# Shaping a minibinder for a ParE-like toxin

The binder covers a surface made of the target's N-terminal strand and the helices that follow it, where hydrophobic side chains lie among many lysines and arginines. The target is a bacterial protein containing a ParE-like toxin domain, from a type II toxin-antitoxin system.

Target sequence: MRLLETAKFQRLRKRLKDRQEHDALKEAVLRILEDPSAGKKLKGEFKDLLSYRFQVRGRARRLIYKRDGDTITLLSFGPRQGVYK

Starting binder, 92 residues: MIEYDEKDLAFLRSIYKKARRQNAGAPRPKYVIVPKEAVERLASLKFDLSGLPRRVSKDYFRIELKRELRSDLEFIGDIGEGLEIMKEAAAQ

The predicted pose of the binder on its target:
């Protein structure tokens, strides 16, 4: 298994100040590493991307990632990840 | 783009655990003492080593864990620990 972070993902997680947001993101990442099929496949031109829903204090967040064989790429996260829009 | 294979995750987990142990289990370790090879490997993974590592014995260096480096080690180290726990659970 290989794990990749995009520069955008790194920037977003380093801007988090709240422990609960950090812990929720970490748990979401672990869940998709345990089961890469847990996210919903996006449709259309983004069909290679997956969106995993998680919550922070009852507020919905999404982890956008891609899987390619044994590689998981972390692309983005947040309340307004809109690759499907 | 930064890539971590399973060896990198295990290494970073070990560095973070060592930092916790060397700082009496503190949730925010302020430094870690590591051998030269670990310093070089952290640099090769493009971690920003907050200032120059300082030699503290014949083979060991002290790295200050400023906010960003500590945050990176905590996040990636926790991922590495979680993966180890999942591997142990799957083996039982």
């Amino acid at each position: 298994m290989r794990l990749l972070e995009t520069a955008k993902f790194q920037r977003l997680r380093k801007r988090l100040k709240d422990r609960q947001e950090h812990d929720a993101l970490k748990e979401a990442v672990l869940r998709i590493l345990e089961d890469p099929s847990a996210g919903k496949k996006l449709k259309g031109e983004f069909k290679d991307l997956l969106s995993y829903r998680f919550q922070v204090r009852g507020r919905a967040r999404r982890l956008i990632y891609k899987r390619d064989g044994d590689t998981i790429t972390l692309l983005s996260f947040g309340p307004r990840q809109g690759v499907y829009k | 783009m930064i890539e971590y294979d399973e060896k990198d995750l295990a290494f970073l987990r070990s560095i973070y655990k060592k930092a916790r142990r060397q700082n009496a289990g503190a949730p925010r370790p302020k430094y870690v003492i590591v051998p030269k090879e670990a310093v070089e490997r952290l640099a090769s993974l493009k971690f920003d080593l907050s200032g120059l590592p300082r030699r503290v014995s014949k083979d060991y260096f002290r790295i200050e864990l400023k906010r960003e480096l500590r945050s990176d080690l905590e996040f990636i180290g926790d991922i590495g620990e979680g993966l180890e726990i999942m591997k142990e659970a799957a083996a039982q």

All structures and binding effects described here are computed predictions, not measurements. Each design makes substitutions in the parent sequence, meaning the best binder so far, and is compared with it. Residues belong to the binder unless assigned to the target.

## The first strand and third helix

Judge the E3D, L83V variant: does predicted binding drop? Yes, it drops. In the parent sequence, Glu3 on the first strand forms a salt bridge with target Arg2 and lies against target Leu4, while Leu83 on the third helix touches target Met1 and Leu33. The shorter replacements may fall short of these partners, but the variant has no reliable placement to confirm this.

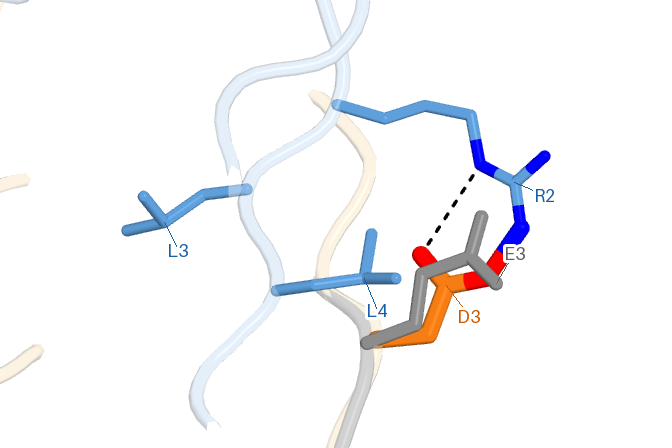
E3D beside target Arg2, Leu3 and Leu4, with the old side chain gray, the new one orange and target residues blue. The close-ups each come from a single predicted structure, whose polar contacts are dashed; only those that persist from model to model count as bonds in the text.

How would I2V with A24G change engagement with the target? It is predicted to weaken it. Val2 keeps the backbone hydrogen bond to target Glu5 but loses isoleucine's contact with target Gln10, and Ile79 slips off target Lys26. Loop position 24 has no lasting contact either way, though glycine could loosen the fold.

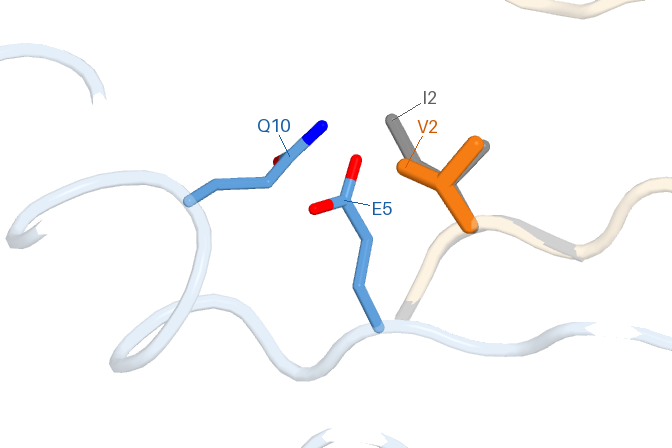
I2V with target Glu5 and Gln10.

Would swapping the parent sequence for the S14A, S71R variant improve our hit? Yes, a predicted improvement. Ser71 on the third helix only grazes target Arg13 and His22, whereas arginine reaches far enough to hydrogen-bond with the backbone of target Leu16. Position 14 stays off the interface, but alanine may stabilize the first helix, so either could contribute. Both are carried forward.

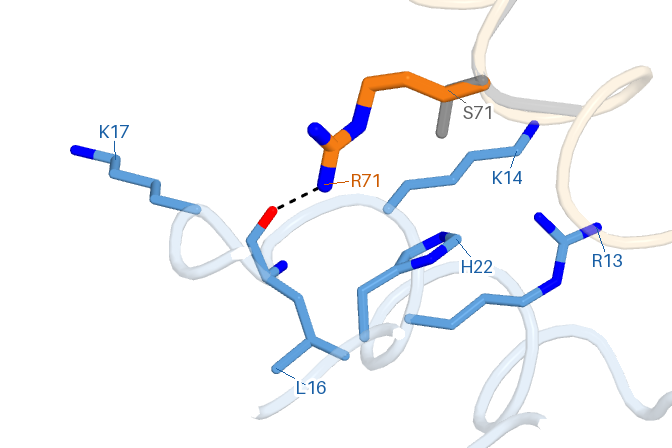
S71R among target Arg13, Leu16 and His22.

What's the likely effect of E3N with F75L? Likely a large loss in binding. Phe75 on the third helix nestles among target Phe9, Arg13, Leu25 and Lys26, a space leucine may underfill. Asparagine also lacks the charge that pairs Glu3 with target Arg2. No trustworthy complex emerges, so both explanations are inferences.

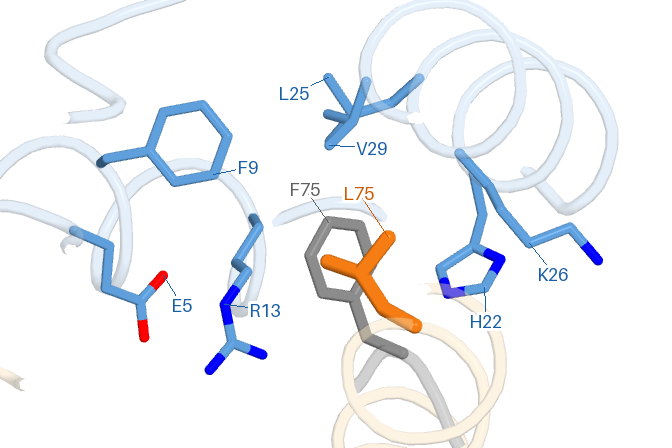
F75L among target Phe9, Arg13, Leu25 and Lys26.

Judge the I2A, Y4Q variant: does modelled binding drop? Yes, sharply. In the parent sequence, Ile2 and Tyr4 pair through their backbones with target Glu5 and Leu3, and Tyr4 also leans on target Glu5. The variant's position is uncertain. Isoleucine and tyrosine both favor strands, so replacing them may undermine the pairing.

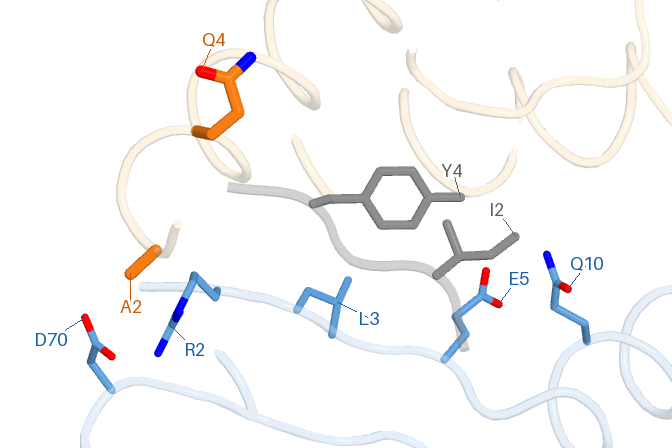
Y4Q and I2A, laid onto the earlier design's pose, near target Leu3, Glu5 and Gln10.

## Around the target's N-terminus and Lys14

How would E6D with L83A change engagement? It greatly weakens predicted engagement. Glu6 on the first helix and Leu83 both touch target Met1, and Leu83 also meets target Leu33. Trimming both may leave this hydrophobic patch uncovered, although the model cannot place the variant with confidence.

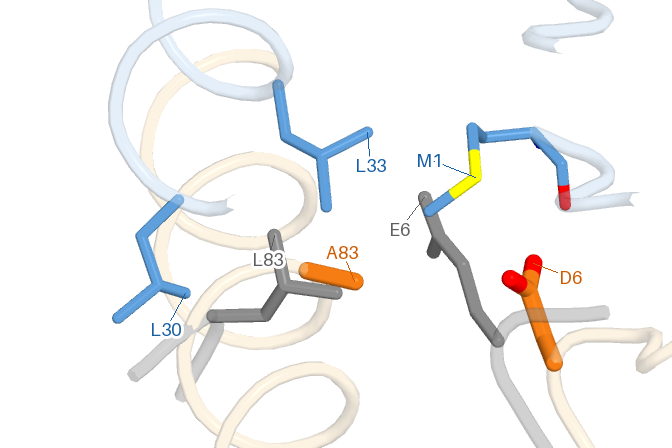
L83A and E6D with target Met1, Leu30 and Leu33.

Would trading the parent sequence for Y4Q with E6I improve our hit? No, a major predicted setback. The substitutions remove the ring beside target Glu5 and put a branched side chain where Glu6 meets target Met1. No dependable binding mode appears. Y4Q has now fared badly with two different partners, which casts suspicion on it without isolating it.

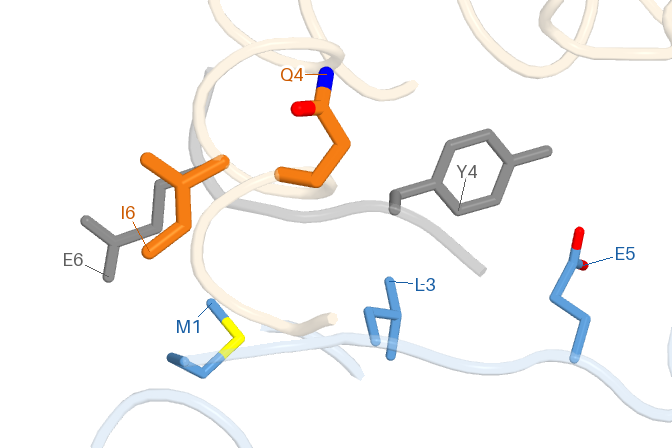
Y4Q and E6I, laid onto the earlier design's pose, near target Met1, Leu3 and Glu5.

What's the likely effect of L9V with E68F? Likely a steep loss in binding. Glu68 on the third helix forms a salt bridge with target Lys14, which phenylalanine cannot do. Leu9 only brushes target Met1, but valine suits a helix less well and may disturb the fold. The variant docks too uncertainly to distinguish these causes.

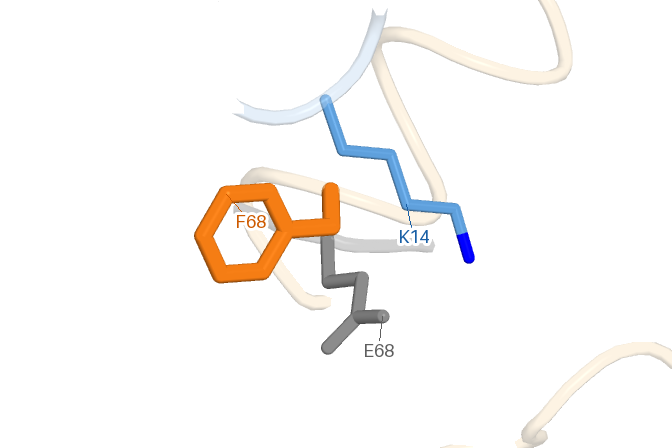
E68F, laid onto the earlier design's pose, beside target Lys14.

## The strand pairing and the hydrophobic face

Judge the Y4D, M86F variant: does computed binding drop? Yes, heavily. Phe86 adds target Leu33 to methionine's contact with target Glu34, but Asp4 lets go of the target and the binder shifts. Both backbone pairings and the Glu3 salt bridge disappear, while Asp5 finds target Glu5 and Thr6, and Glu6 takes over target Arg2. Aspartate, a poor strand former that could repel target Glu5, is the likelier cause.

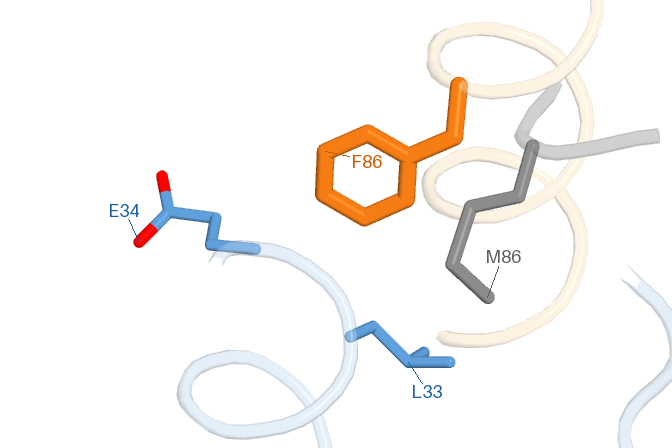
M86F beside target Leu33 and Glu34, with the old binder laid onto the new pose.

How would F75L with L83P change engagement? It is expected to weaken it severely. Leucine again replaces the ring beside target Phe9 and Leu25. Proline removes the leucine facing target Met1 and Leu33 and, lacking a backbone NH, may kink the helix. The model finds no convincing arrangement, and either substitution could be responsible.

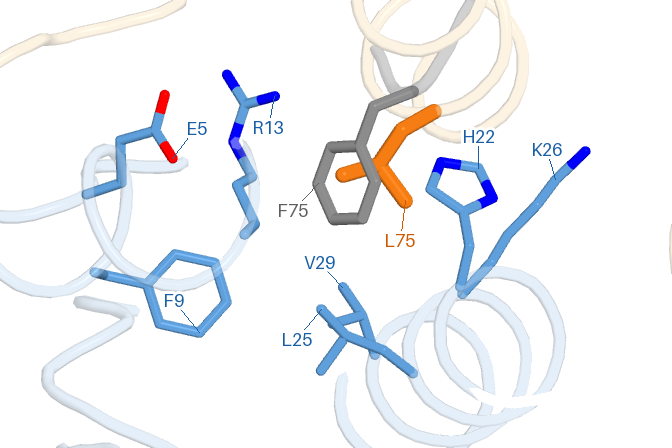
F75L with target Phe9, Leu25 and Val29.

Would adopting I76L improve our hit? Yes, the prediction improves. Both isoleucine and leucine only skim target Glu5 and Arg13, but Arg67 and Arg71 gain hydrogen bonds to the backbone of target Lys14 and Arg13, respectively. Leucine favors helices and may seat the third helix better. This design becomes the parent sequence.

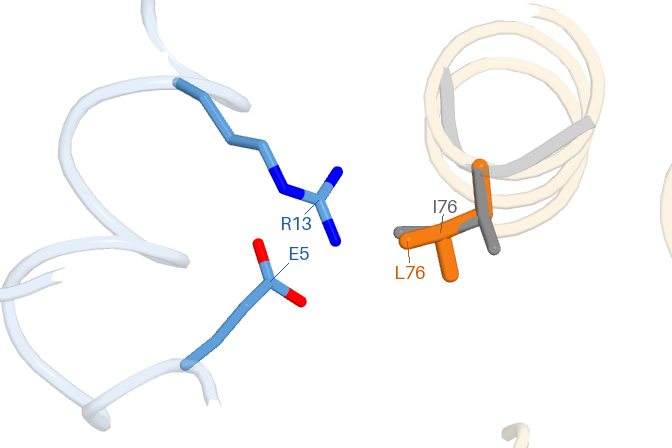
I76L near target Glu5 and Arg13.

## The target's basic helix and its neighbors

What's the likely effect of Y4V with D72M? Likely a large loss in binding. Val4 keeps the backbone pairing and rests against target Leu3. Met72, however, trades aspartate's salt bridges with target Arg13 and Lys14 for glancing contact with target Gln10 and Arg13, and Arg67 loses its backbone hydrogen bond. A nonpolar residue may suit this charged spot poorly, though losing the tyrosine could also matter.

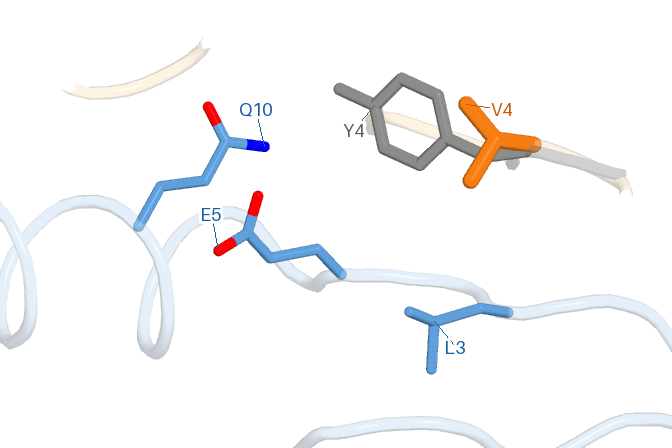
Y4V with target Leu3, Glu5 and Gln10.

Judge the Y31F, D72N variant: does predicted binding drop? No, it climbs. Asn72 gives up the same salt bridges but hydrogen-bonds to target Arg13 and lies against target Lys14, suggesting that polarity suffices here. Position 31, on the second strand, stays off the interface. Tyr4 gains a hydrogen bond to target Glu5, while Arg67 and Arg71 lose theirs to the backbone of target Lys14 and Arg13, so the contacts only partly explain the gain. Both substitutions are kept.

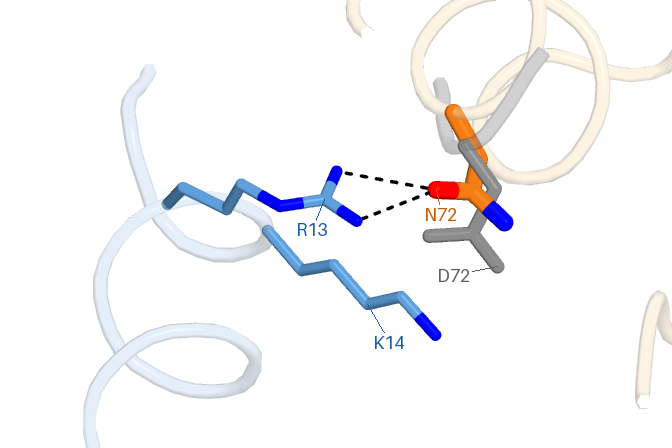
D72N beside target Arg13 and Lys14.

How would I79S change engagement? It weakens modelled engagement greatly. Ile79 on the third helix fits against target Lys26, Val29 and Leu30, whereas small, polar serine only grazes target Leu3, Val29 and Leu33. Glu6, Glu68 and Met86 also lose contacts, despite gains along the first strand. This lone substitution points to a need for hydrophobic bulk here.

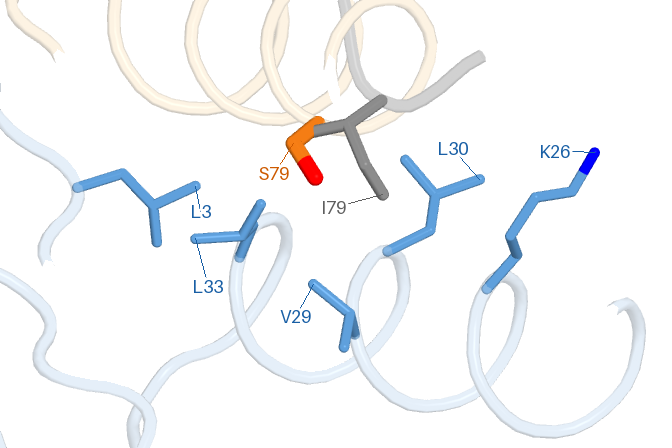
I79S among target Lys26, Val29, Leu30 and Leu33.

Would switching to D5T with R67F improve our hit? Yes, a computed improvement. Arg67 has only slight contact with target Leu16 and Lys17, while phenylalanine settles against target Arg15 and Lys17, plausibly using their hydrocarbon stems and removing a positive charge from a basic area. Loop position 5 stays peripheral. Met1, Ile2 and Tyr4 gain contacts, though Glu68 loses its bridge to target Lys14. Both substitutions join the parent sequence, with the credit undivided.

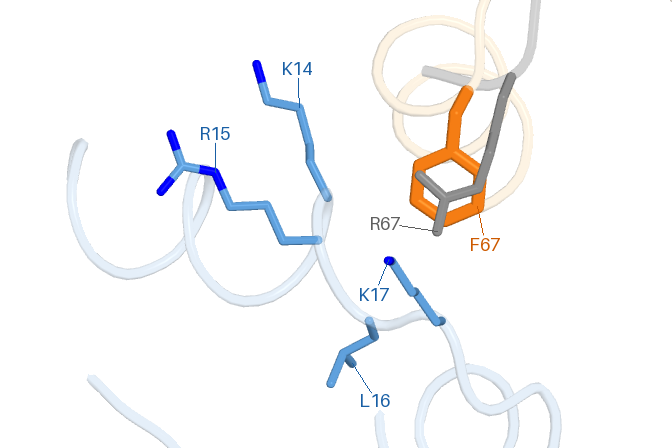
R67F near target Arg15, Leu16 and Lys17.

## The target's Arg19 loop and first strand

What's the likely effect of Y4E with E74N? Likely a severe loss in binding. Tyr4 now lies against target Leu3 and Glu5 and hydrogen-bonds to target Glu5 and Gln10, so glutamate would bring like charges together. Asparagine cannot maintain Glu74's salt bridge with target Arg19. Both explanations are tentative because the variant has no credible placement.

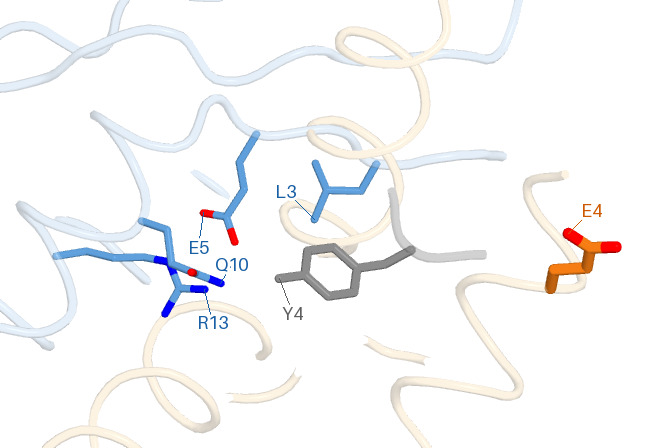
Y4E, laid onto the earlier design's pose, near target Leu3, Glu5 and Gln10.

Judge the R71L, E74R variant: does expected binding drop? Yes, substantially. Leu71 still touches target His22 but loses arginine's hydrogen bonds to the backbone of target Leu16 and Lys17. Arg74 gains a salt bridge with target Asp23, yet puts a like charge beside target Arg19, formerly its partner. Contacts near the binder's N-terminus also thin out. Either substitution could account for the loss.

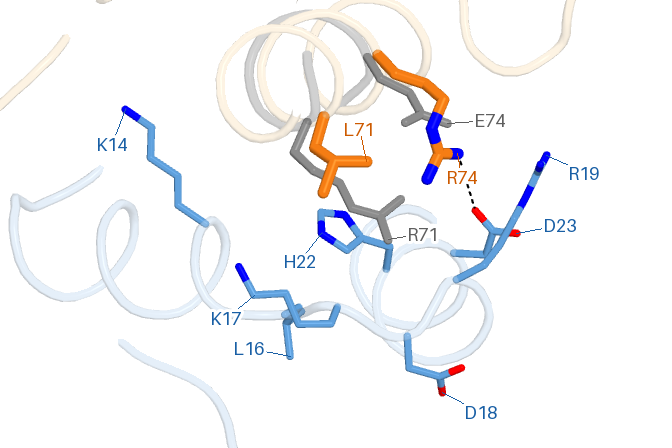
R71L and E74R with target Leu16, Lys17, Arg19, His22 and Asp23.

How would E3M with R71H change engagement? It markedly weakens predicted engagement. Met3 still lies along target Arg2 and Leu4 but cannot form the salt bridge. His71 hydrogen-bonds to target Arg13 instead of the backbone of target Leu16 and Lys17. Glu68 regains its bridge to target Lys14, while Met1, Ile2 and Tyr4 shed contacts. The new interactions apparently fail to replace the old ones.

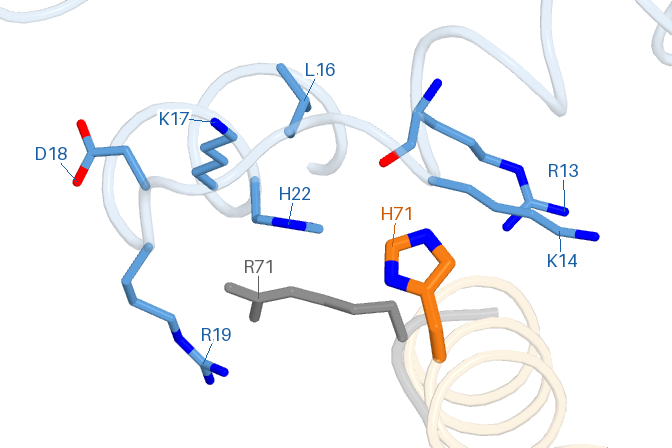
R71H among target Arg13, Lys14, Leu16 and Lys17.

Would swapping the parent sequence for M1T improve our hit? No, a predicted setback. The binder's Met1 stretches across target Leu4, Glu5, Thr6 and Thr73, while threonine reaches only Leu4. Ile2 loses target Gln10, and Phe67 and Glu68 lose target Arg15. Methionine's length probably helps hold this end in place.

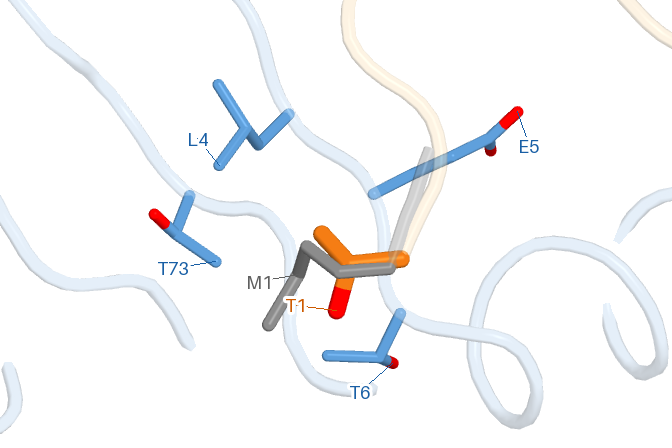
M1T near target Leu4, Glu5, Thr6 and Thr73.

## What the target wants from a binder

The best design carries D5T, S14A, Y31F, R67F, S71R, D72N and I76L. It is predicted to bind far better than the starting binder, and its interface is modelled with confidence.

Final sequence: MIEYTEKDLAFLRAIYKKARRQNAGAPRPKFVIVPKEAVERLASLKFDLSGLPRRVSKDYFRIELKFELRRNLEFLGDIGEGLEIMKEAAAQ

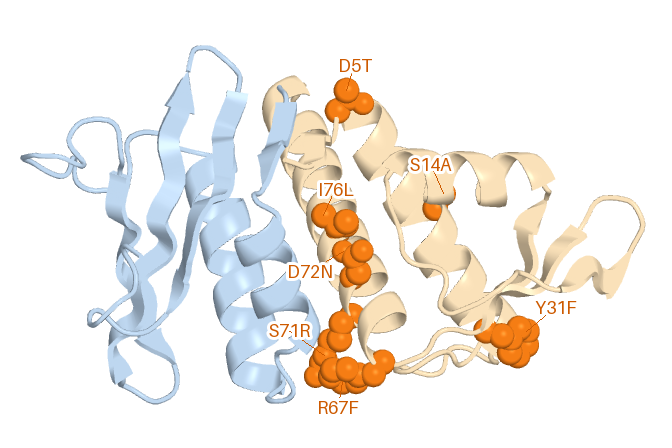
The whole final complex, with the target pale blue, the binder pale orange and side chains that differ from the start as orange spheres.

The predictions favor a binder that pairs a strand with target Leu3 to Glu5 and lays a helix across the neighboring face. At the strand end, they favor long Met1, strand-forming Ile2, acidic Glu3 facing target Arg2, and aromatic Tyr4. Along the helix, they favor bulky hydrophobic residues at Phe75, Ile79 and Leu83, covering target Leu25, Val29, Leu30 and Leu33, with leucine preferred to isoleucine at position 76.

Around the target's basic residues, the favored combination is aromatic Phe67, Arg71 reaching the loop backbone, polar Asn72, and acidic Glu68 and Glu74 facing target Arg15 and Arg19. Only positions 1, 76 and 79 are tested alone, so the other preferences are less certain. The predictions argue against shrinking the hydrophobic anchors, putting proline in the helix, placing an acid at position 4, or removing the negative charges that face target Arg2 and Arg19.